# Antibody variants at a helix-and-strand surface of a Tolumonas protein

A surface that combines hydrophobic helices, exposed backbone and neighbouring opposite charges poses a mixed chemical problem. A binder has to cover nonpolar side chains while compensating polar groups for the water they lose. Here the surface belongs to an anti-anti-sigma factor family protein from Tolumonas, and the binder is an antibody Fv. None of these antibodies has been made or assayed, and all structures and outcomes are computed.

Target sequence: MKLTGNLDAVQVTQLWPGREELFRQNELDVSSVNKIDSAGVAFLVKWAQACQATNQRLLVQGASPELVQLISLYGVSALFDLASSQ

Starting Fv: VH: QVQLVQSGAEVKKPGSSVKVSCKASGGTINNYGVHWVRQAPGQGLEYLGYISPSLDYTNYNEKFKGRVTITADKSTSTAYMELSSLRSEDTAVYYCAREERGDDPGPFAYWGQGTMVTVSS VL: DVVMTQSPLSLPVTLGQPASISCRSSQSVQQINGDNMLYWFQQRPGQSPRRLIYKASNRSSGVPDRFSGSGSGTDFTLKISRVEAEDVGVYYCMQSKQLPYTFGQGTKLEIK

Folding the sequences together gives this model.
């Protein structure tokens, strides 16, 4: 699954109704995500929790150093498998 | 530089509850993970759980499931840890600690001074 | 839970001599991006712990350069190049790769 644009409150609101189908996927490409806010991080946390319910971890691919730091800052990095865009 | 100031020592009877506060001074907790650990006398560190106030998200060590509750008040930049159904083995110093960004990143960058909780009959 | 095992548990050292503390995890604490989610803390007698090393090898702000960390995956080392009297205390490793976060048992450093 690939996300683009901003992962913010507006995009989360747009994605939320379809989240159950989306959350069945355990791989996520964020290399084209420009900005992320707390609503975006909360959405990723919900996704990681859904994967965990089926004994899977969410792989977040193409995470910028800024996204990795933001996830760490909120204390939620242990929920994800984080791969940089290198 | 942020300081984490915790509430004072408490003496409790078995079966009661305790609520420890952790207030940020010279900074905030709102956009940071805040972790709680404890240390029984003469023993090592044990992780209780954490809160991410901006995400409205908590996680607890399963060892304490049902007895520990972690909350935050963003308006006062204060985190709280409540432990219920206290037992003598809950006698410990309870610490809060915060994540950091920039030159000194990651968990447990700042620690509170600790709060001694003594549970005795 | 990831079990963190420190060695030795007691470390008497002569002032000015090097000291080395080992920490081993029961499973890798390395993220796919290469980050080792391993931390070292010092607790002086009667004080709160303080962080010395983040992500295995990076010194925290204000930590003297005689402290260094190394290792990857499951095997990590904290080194003190020249032990000073102020280094007395208990040293803990901790992993943040997986919840719950877990600590080593502690290594008590004493001046002999």
């Amino acid at each position: 699954m690939k996300l683009t644009g901003n992962l913010d409150a507006v995009q989360v609101t747009q994605l939320w109704p379809g989240r159950e189908e989306l959350f069945r996927q355990n791989e996520l490409d964020v290399s084209s995500v420009n900005k992320i806010d707390s609503a975006g991080v909360a959405f990723l946390v919900k996704w990681a929790q859904a994967c965990q319910a089926t004994n899977q971890r969410l792989l977040v691919q193409g995470a910028s150093p800024e996204l990795v730091q933001l996830i760490s800052l909120y204390g939620v990095s242990a929920l994800f498998d984080l791969a940089s865009s290198q | 530089q942020v300081q984490l100031v915790q509430s004072g020592a408490e003496v409790k009877k078995p079966g009661s509850s305790v609520k420890v506060s952790c207030k940020a001074s010279g900074g905030t907790i709102n956009n940071y993970g805040v972790h709680w650990v404890r240390q029984a006398p003469g023993q090592g560190l044990e992780y209780l759980g954490y809160i991410s106030p901006s995400l409205d998200y908590t996680n607890y060590n399963e060892k304490f499931k049902g007895r520990v509750t972690i909350t935050a008040d963003k308006s006062t930049s204060t985190a709280y840890m409540e432990l219920s159904s206290l037992r003598s083995e809950d006698t410990a110093v309870y610490y809060c600690a915060r994540e950091e960004r920039g030159d000194d990143p990651g968990p447990f960058a700042y620690w509170g001074q600790g709060t001694m909780v003594t549970v005795s009959s | 839970d990831v079990v963190m095992t420190q060695s030795p548990l007691s470390l008497p050292v002569t002032l000015g001599q090097p000291a080395s503390i080992s920490c081993r995890s029961s499973q890798s604490v390395q993220q796919i991006n290469g980050d080792n989610m391993l931390y070292w803390f010092q607790q002086r007698p009667g004080q709160s712990p303080r962080r010395l090393i983040y992500k295995a090898s990076n010194r925290s702000s204000g930590v003297p350069d005689r402290f260094s960390g190394s290792g990857s995956g499951t095997d990590f080392t904290l080194k003190i190049s020249r032990v000073e009297a102020e280094d007395v205390g208990v040293y803990y490793c901790m992993q943040s790769k997986q919840l719950p976060y877990t600590f080593g048992q502690g290594t008590k450093l004493e001046i002999k």

Residues are numbered sequentially along each chain, and antibody residues are marked heavy or light. Each candidate derives from the current lead, initially the starting Fv.

## Loops facing the helices and strand

The first candidate combines heavy p.Ser54Ile and light p.Gln31Leu. The serine rests against target Tyr74, and the glutamine hydrogen-bonds to the backbone of target Phe80 and Leu82. Against the current lead, it loses heavily on predicted affinity, and no reliable pose emerges. Leucine cannot supply the glutamine's side-chain bonds, a plausible cause, although neither mutation is isolated.

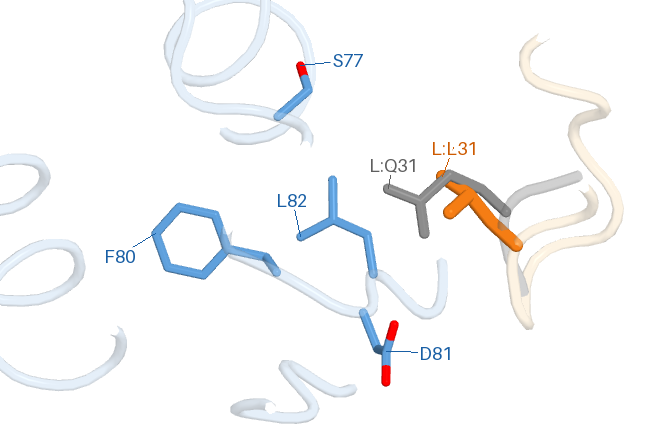
Light p.Gln31Leu beside target Phe80 and Leu82, with the old side chain gray, the new one orange and target residues blue. Only one of the repeated predictions is pictured each time, with dashes for its possible hydrogen bonds; the text counts only contacts that most of the models share.

Heavy p.Tyr32Arg and p.Gly33His alter two contacts with target Leu73, the tyrosine's packing and the glycine's backbone hydrogen bond. When both are applied, binding is expected to weaken sharply. The complex cannot be modelled confidently. Histidine may crowd the close backbone approach, or arginine may suit the nonpolar contact poorly.

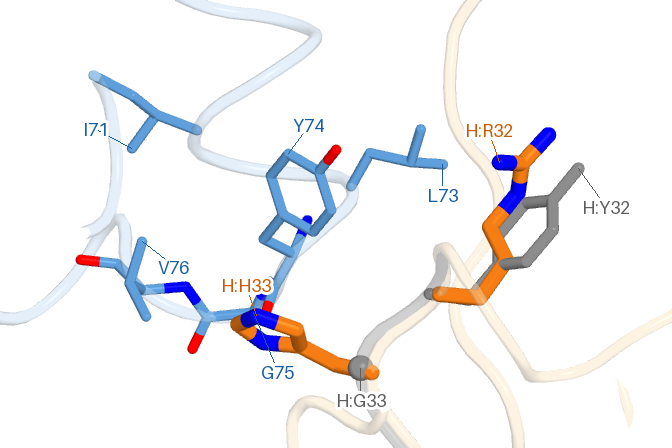
Heavy p.Tyr32Arg and p.Gly33His, overlaid on the earlier pose near target Leu73.

Light p.Gln31Trp and p.Lys97Met replace the backbone-binding glutamine and a lysine that forms a salt bridge with target Asp81 close to target Arg57. Predicted recognition is far poorer, with no dependable pose. The bulky indole, the missing amide or the lost charge pair could each contribute.

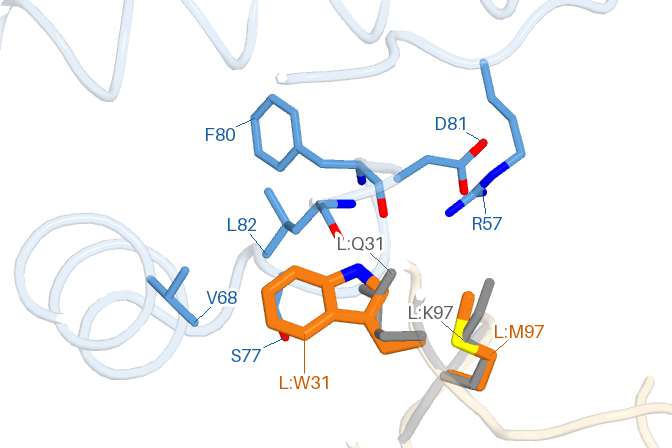
Light p.Gln31Trp and p.Lys97Met, overlaid on the earlier pose near target Arg57, Phe80 and Asp81.

Heavy p.Arg101Phe and light p.Leu99Phe introduce rings where the original residues touch target Leu73 and Ala78, respectively. The computed verdict is a large loss. The new contacts are uncertain, but one or both rings may be too rigid or broad for the space.

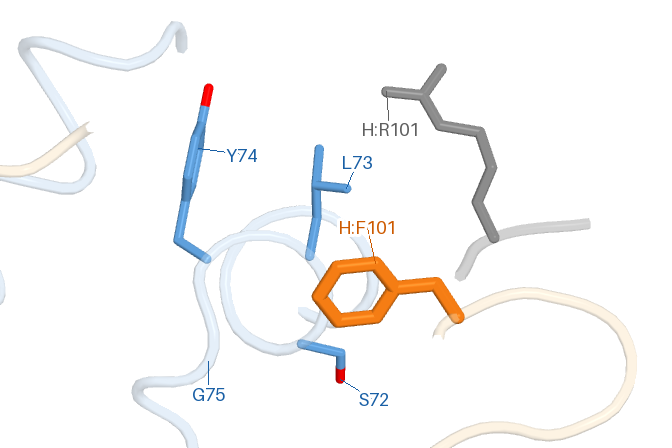
Heavy p.Arg101Phe beside target Ser72 through Gly75.

## Heavy CDR2 and the light-chain contacts

Heavy p.Leu55Gln changes a leucine nestled among target Ser38, Val41, Ala42, Tyr74 and Val76. Under this mutation, the interface is predicted to become much weaker. No convincing pose remains, probably because burying an amide in this largely hydrophobic patch strips away water with little compensation.

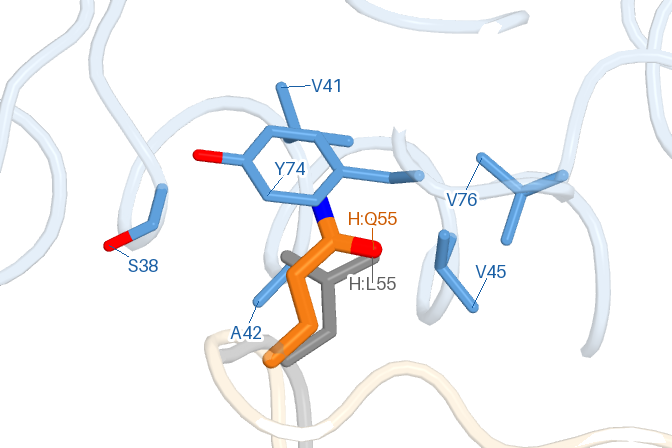
Heavy p.Leu55Gln, overlaid on the earlier pose among target Val41, Ala42, Tyr74 and Val76.

Heavy p.Ser54Pro replaces the serine lying against target Tyr74. This candidate wins on predicted affinity and becomes the current lead. Proline touches the same tyrosine, so the contacts alone do not explain the gain. Its ring may help hold the loop in a binding conformation.

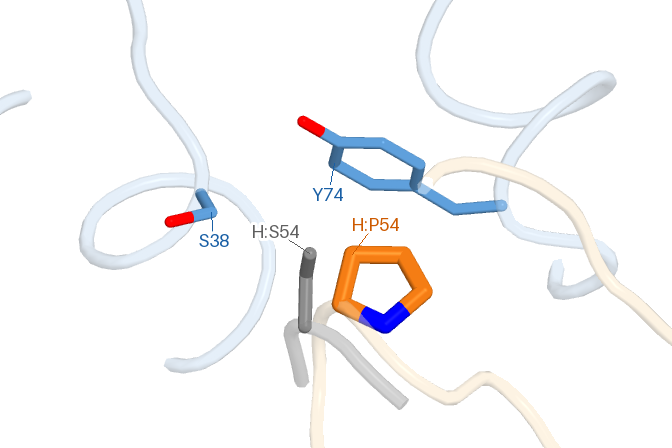
Heavy p.Ser54Pro beside target Ser38 and Tyr74.

Light p.Gln98Val alters a residue that only grazes target Ala78. With it applied, binding is expected to persist about unchanged, and the mutation is not kept. Valine brushes target Arg57 and Ala78, apparently too lightly to matter.

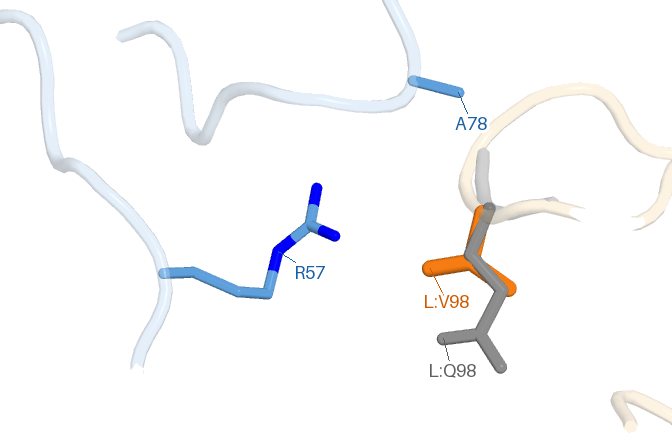
Light p.Gln98Val near target Arg57 and Ala78.

Light p.Gln31Arg replaces the glutamine that bonds to the backbone of target Phe80 and Leu82 and now also leans on the latter. Modelled recognition is far poorer, and the antibody has no reliable placement. Arginine is longer and cannot accept hydrogen bonds through its side chain, which suggests that the amide's reach and bonding pattern matter.

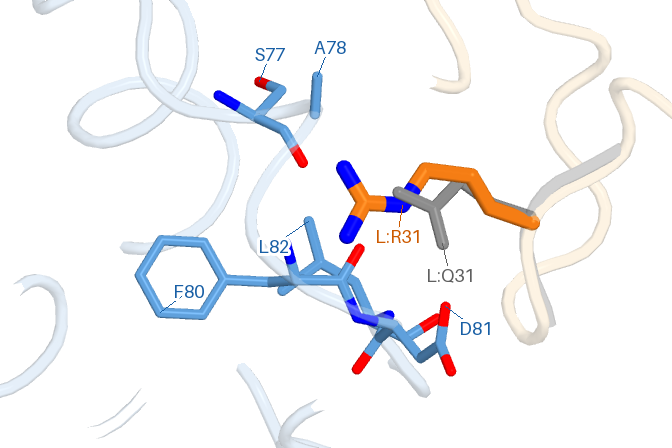
Light p.Gln31Arg, overlaid on the earlier pose near target Phe80 and Leu82.

Light p.Ser96Arg enlarges a residue in marginal contact with target Ala78. The computed verdict is a loss. Arginine hydrogen-bonds to target Ser77, and light Tyr101 gains packing against target Ala78, but light Gln31 loses its bonds to the backbone of target Phe80 and Leu82. The new contacts seem to be worth less than those they displace.

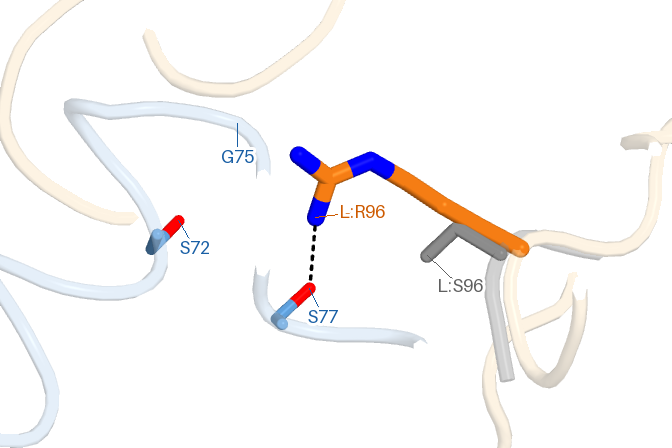
Light p.Ser96Arg near target Ser72, Gly75 and Ser77.

Heavy p.Ser52Thr adds a methyl group to a serine that hydrogen-bonds to the backbone of target Tyr74. Under this mutation, the modelled interface becomes far weaker, with no trustworthy pose. Threonine retains a hydroxyl, so its branch may clash or turn that group away from its partner.

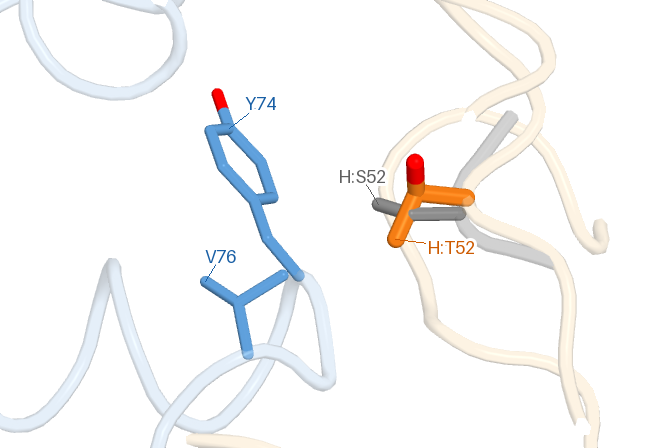
Heavy p.Ser52Thr, overlaid on the earlier pose beside target Tyr74 and Val76.

## Around target Leu73, Arg57 and Asp81

Heavy p.Glu99Asn replaces a glutamate lying against target Leu73 and Gly75. The candidate ties with the current lead on predicted affinity and is set aside. Asparagine exchanges that packing for a hydrogen bond to the backbone of target Ser72, apparently an even trade.

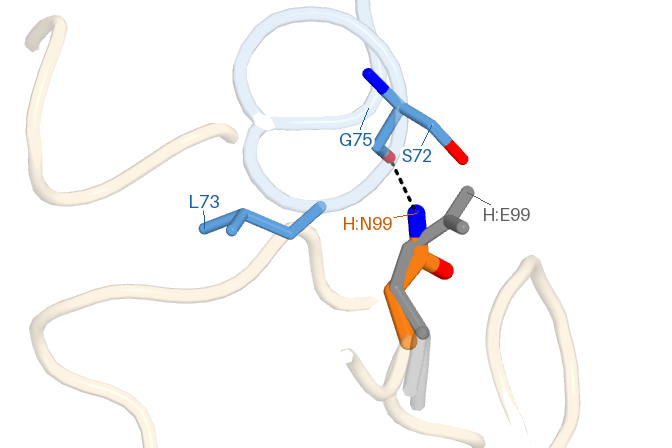
Heavy p.Glu99Asn beside target Ser72, Leu73 and Gly75.

Heavy p.Arg101Gly comes with light p.Lys97Tyr. The arginine touches target Leu73, while the lysine pairs with target Asp81 near the like charge of target Arg57. When both are applied, binding is expected to strengthen, and both are carried forward. Glycine makes no steady contact, whereas tyrosine lies against target Arg57 and hydrogen-bonds to target Asp81. Relief of charge repulsion may help, as may a more flexible heavy CDR3, but the contributions cannot be separated.

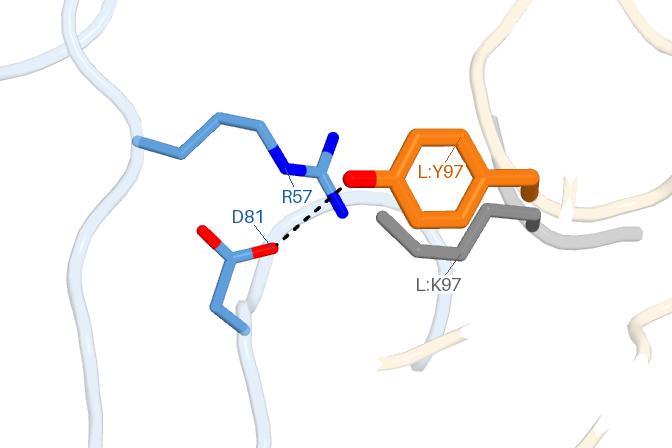
Light p.Lys97Tyr beside target Arg57 and Asp81.

Heavy p.Tyr32Phe removes the hydroxyl from a ring resting on target Leu73. Predicted recognition is intact but no better, so the current lead keeps tyrosine. Phenylalanine makes the same contact, suggesting that the hydroxyl adds little.

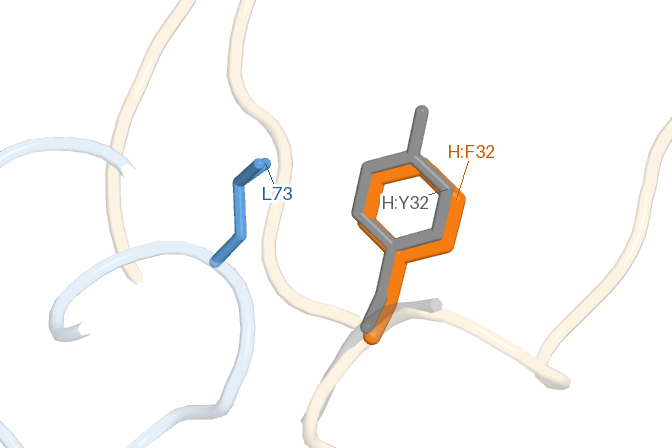
Heavy p.Tyr32Phe beside target Leu73.

Light p.Ile32Ser replaces a hydrophobic side chain lying across target Asp81 and Ala83. The computed verdict is a gain, and this candidate becomes the current lead. Serine still touches Ala83, hydrogen-bonds to Asp81 through both its hydroxyl and its backbone, and pairs backbone to backbone with target Leu82. A small polar residue probably lets the loop settle closer to the strand.

Nearby, light Gln31 gains a bond to the backbone of target Ser77, light Asn33 packs against target Leu82, and the backbone of light Tyr97 bonds to target Arg57. In exchange, light Tyr97 releases target Asp81, and heavy Glu99 loses contact with target Leu73.

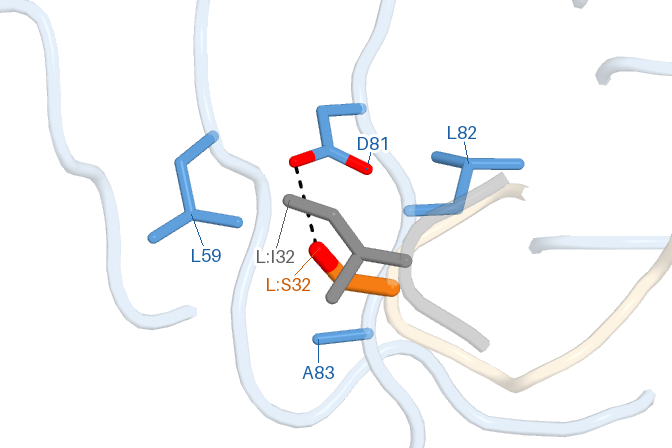
Light p.Ile32Ser beside target Asp81, Leu82 and Ala83.

## Heavy CDR1 and light CDR3

Heavy p.Gly33Leu adds a side chain where the antibody backbone bonds to that of target Leu73. Under this mutation, the interface is predicted to become much weaker, and its geometry is uncertain. As with the earlier histidine, there may be no room for a bulky residue.

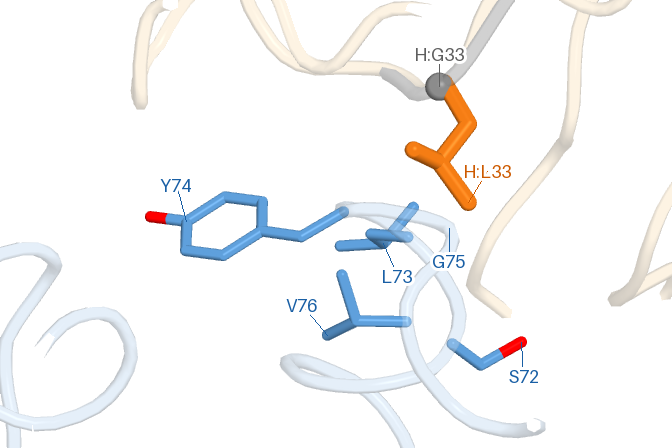
Heavy p.Gly33Leu, overlaid on the earlier pose near target Ser72 through Val76.

Heavy p.Tyr32Trp and light p.Tyr97Glu replace the tyrosines that contact target Leu73 and Arg57, respectively. Against the current lead, the pair loses on predicted affinity. Tryptophan still touches Leu73, while glutamate keeps the backbone bond and forms a salt bridge with Arg57 but sits close to target Asp81. Heavy Glu99 regains target Leu73, and light Gln31 loses its bond to target Ser77. Repulsion between the acids may outweigh the salt bridge, though the larger ring could also be responsible.

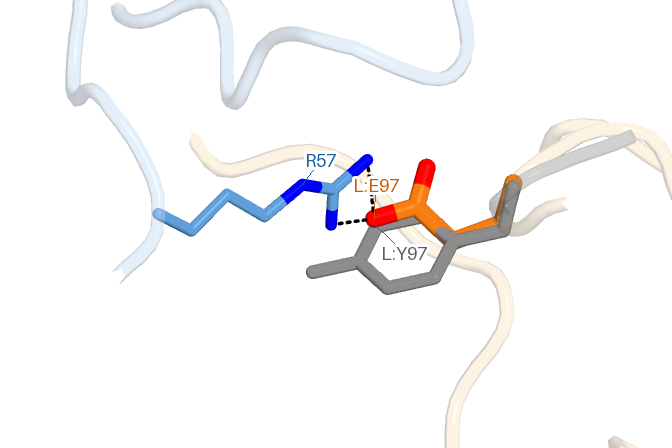
Light p.Tyr97Glu beside target Arg57.

Heavy p.Asn31Tyr changes a residue that only skims target Leu73 and Tyr74. When it is applied, binding is expected to stay about the same, and the current lead stands. Tyrosine remains just as peripheral. Heavy Glu99 gains contact with target Leu73 while heavy Tyr50 loses target Val76, shifts that may cancel.

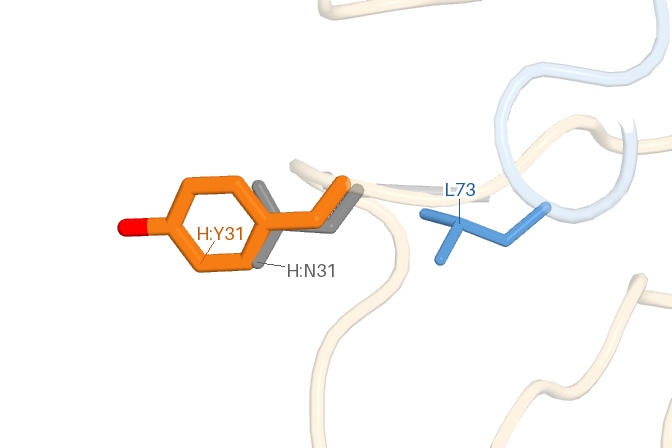
Heavy p.Asn31Tyr near target Leu73.

## The whole interface

The best design overall carries heavy p.Ser54Pro and p.Arg101Gly with light p.Ile32Ser and p.Lys97Tyr. It is predicted to bind far better than the starting Fv, and its interface is modelled with confidence.

Final Fv: VH: QVQLVQSGAEVKKPGSSVKVSCKASGGTINNYGVHWVRQAPGQGLEYLGYISPPLDYTNYNEKFKGRVTITADKSTSTAYMELSSLRSEDTAVYYCAREEGGDDPGPFAYWGQGTMVTVSS VL: DVVMTQSPLSLPVTLGQPASISCRSSQSVQQSNGDNMLYWFQQRPGQSPRRLIYKASNRSSGVPDRFSGSGSGTDFTLKISRVEAEDVGVYYCMQSYQLPYTFGQGTKLEIK

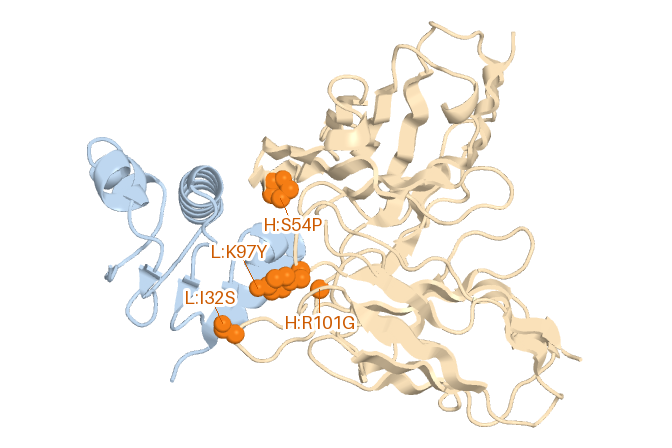
The final complex, with the target pale blue, the antibody pale orange and side chains that differ from the start as orange spheres.

On the target's helices, the predictions favor hydrophobic cover from heavy Leu55, alongside heavy Tyr50 and Tyr57, which make contacts but are never varied. They favor proline at heavy 54 and accept either tyrosine or phenylalanine at heavy 32. Where the antibody meets the backbone of target Leu73 and Tyr74, they prefer the small heavy Gly33 and Ser52.

Along the target strand, the predictions favor hydrogen bonding from the amide of light Gln31 and a small polar residue at light 32, accompanied by the backbone of light Asn33. Neutral tyrosine at light 97, beside the opposite charges of target Arg57 and Asp81, is favored together with glycine at heavy 101. The changes to avoid, by these predictions, are added bulk at the close backbone contacts, a polar group in place of heavy Leu55, and any mutation that costs light Gln31 its hold on the target backbone.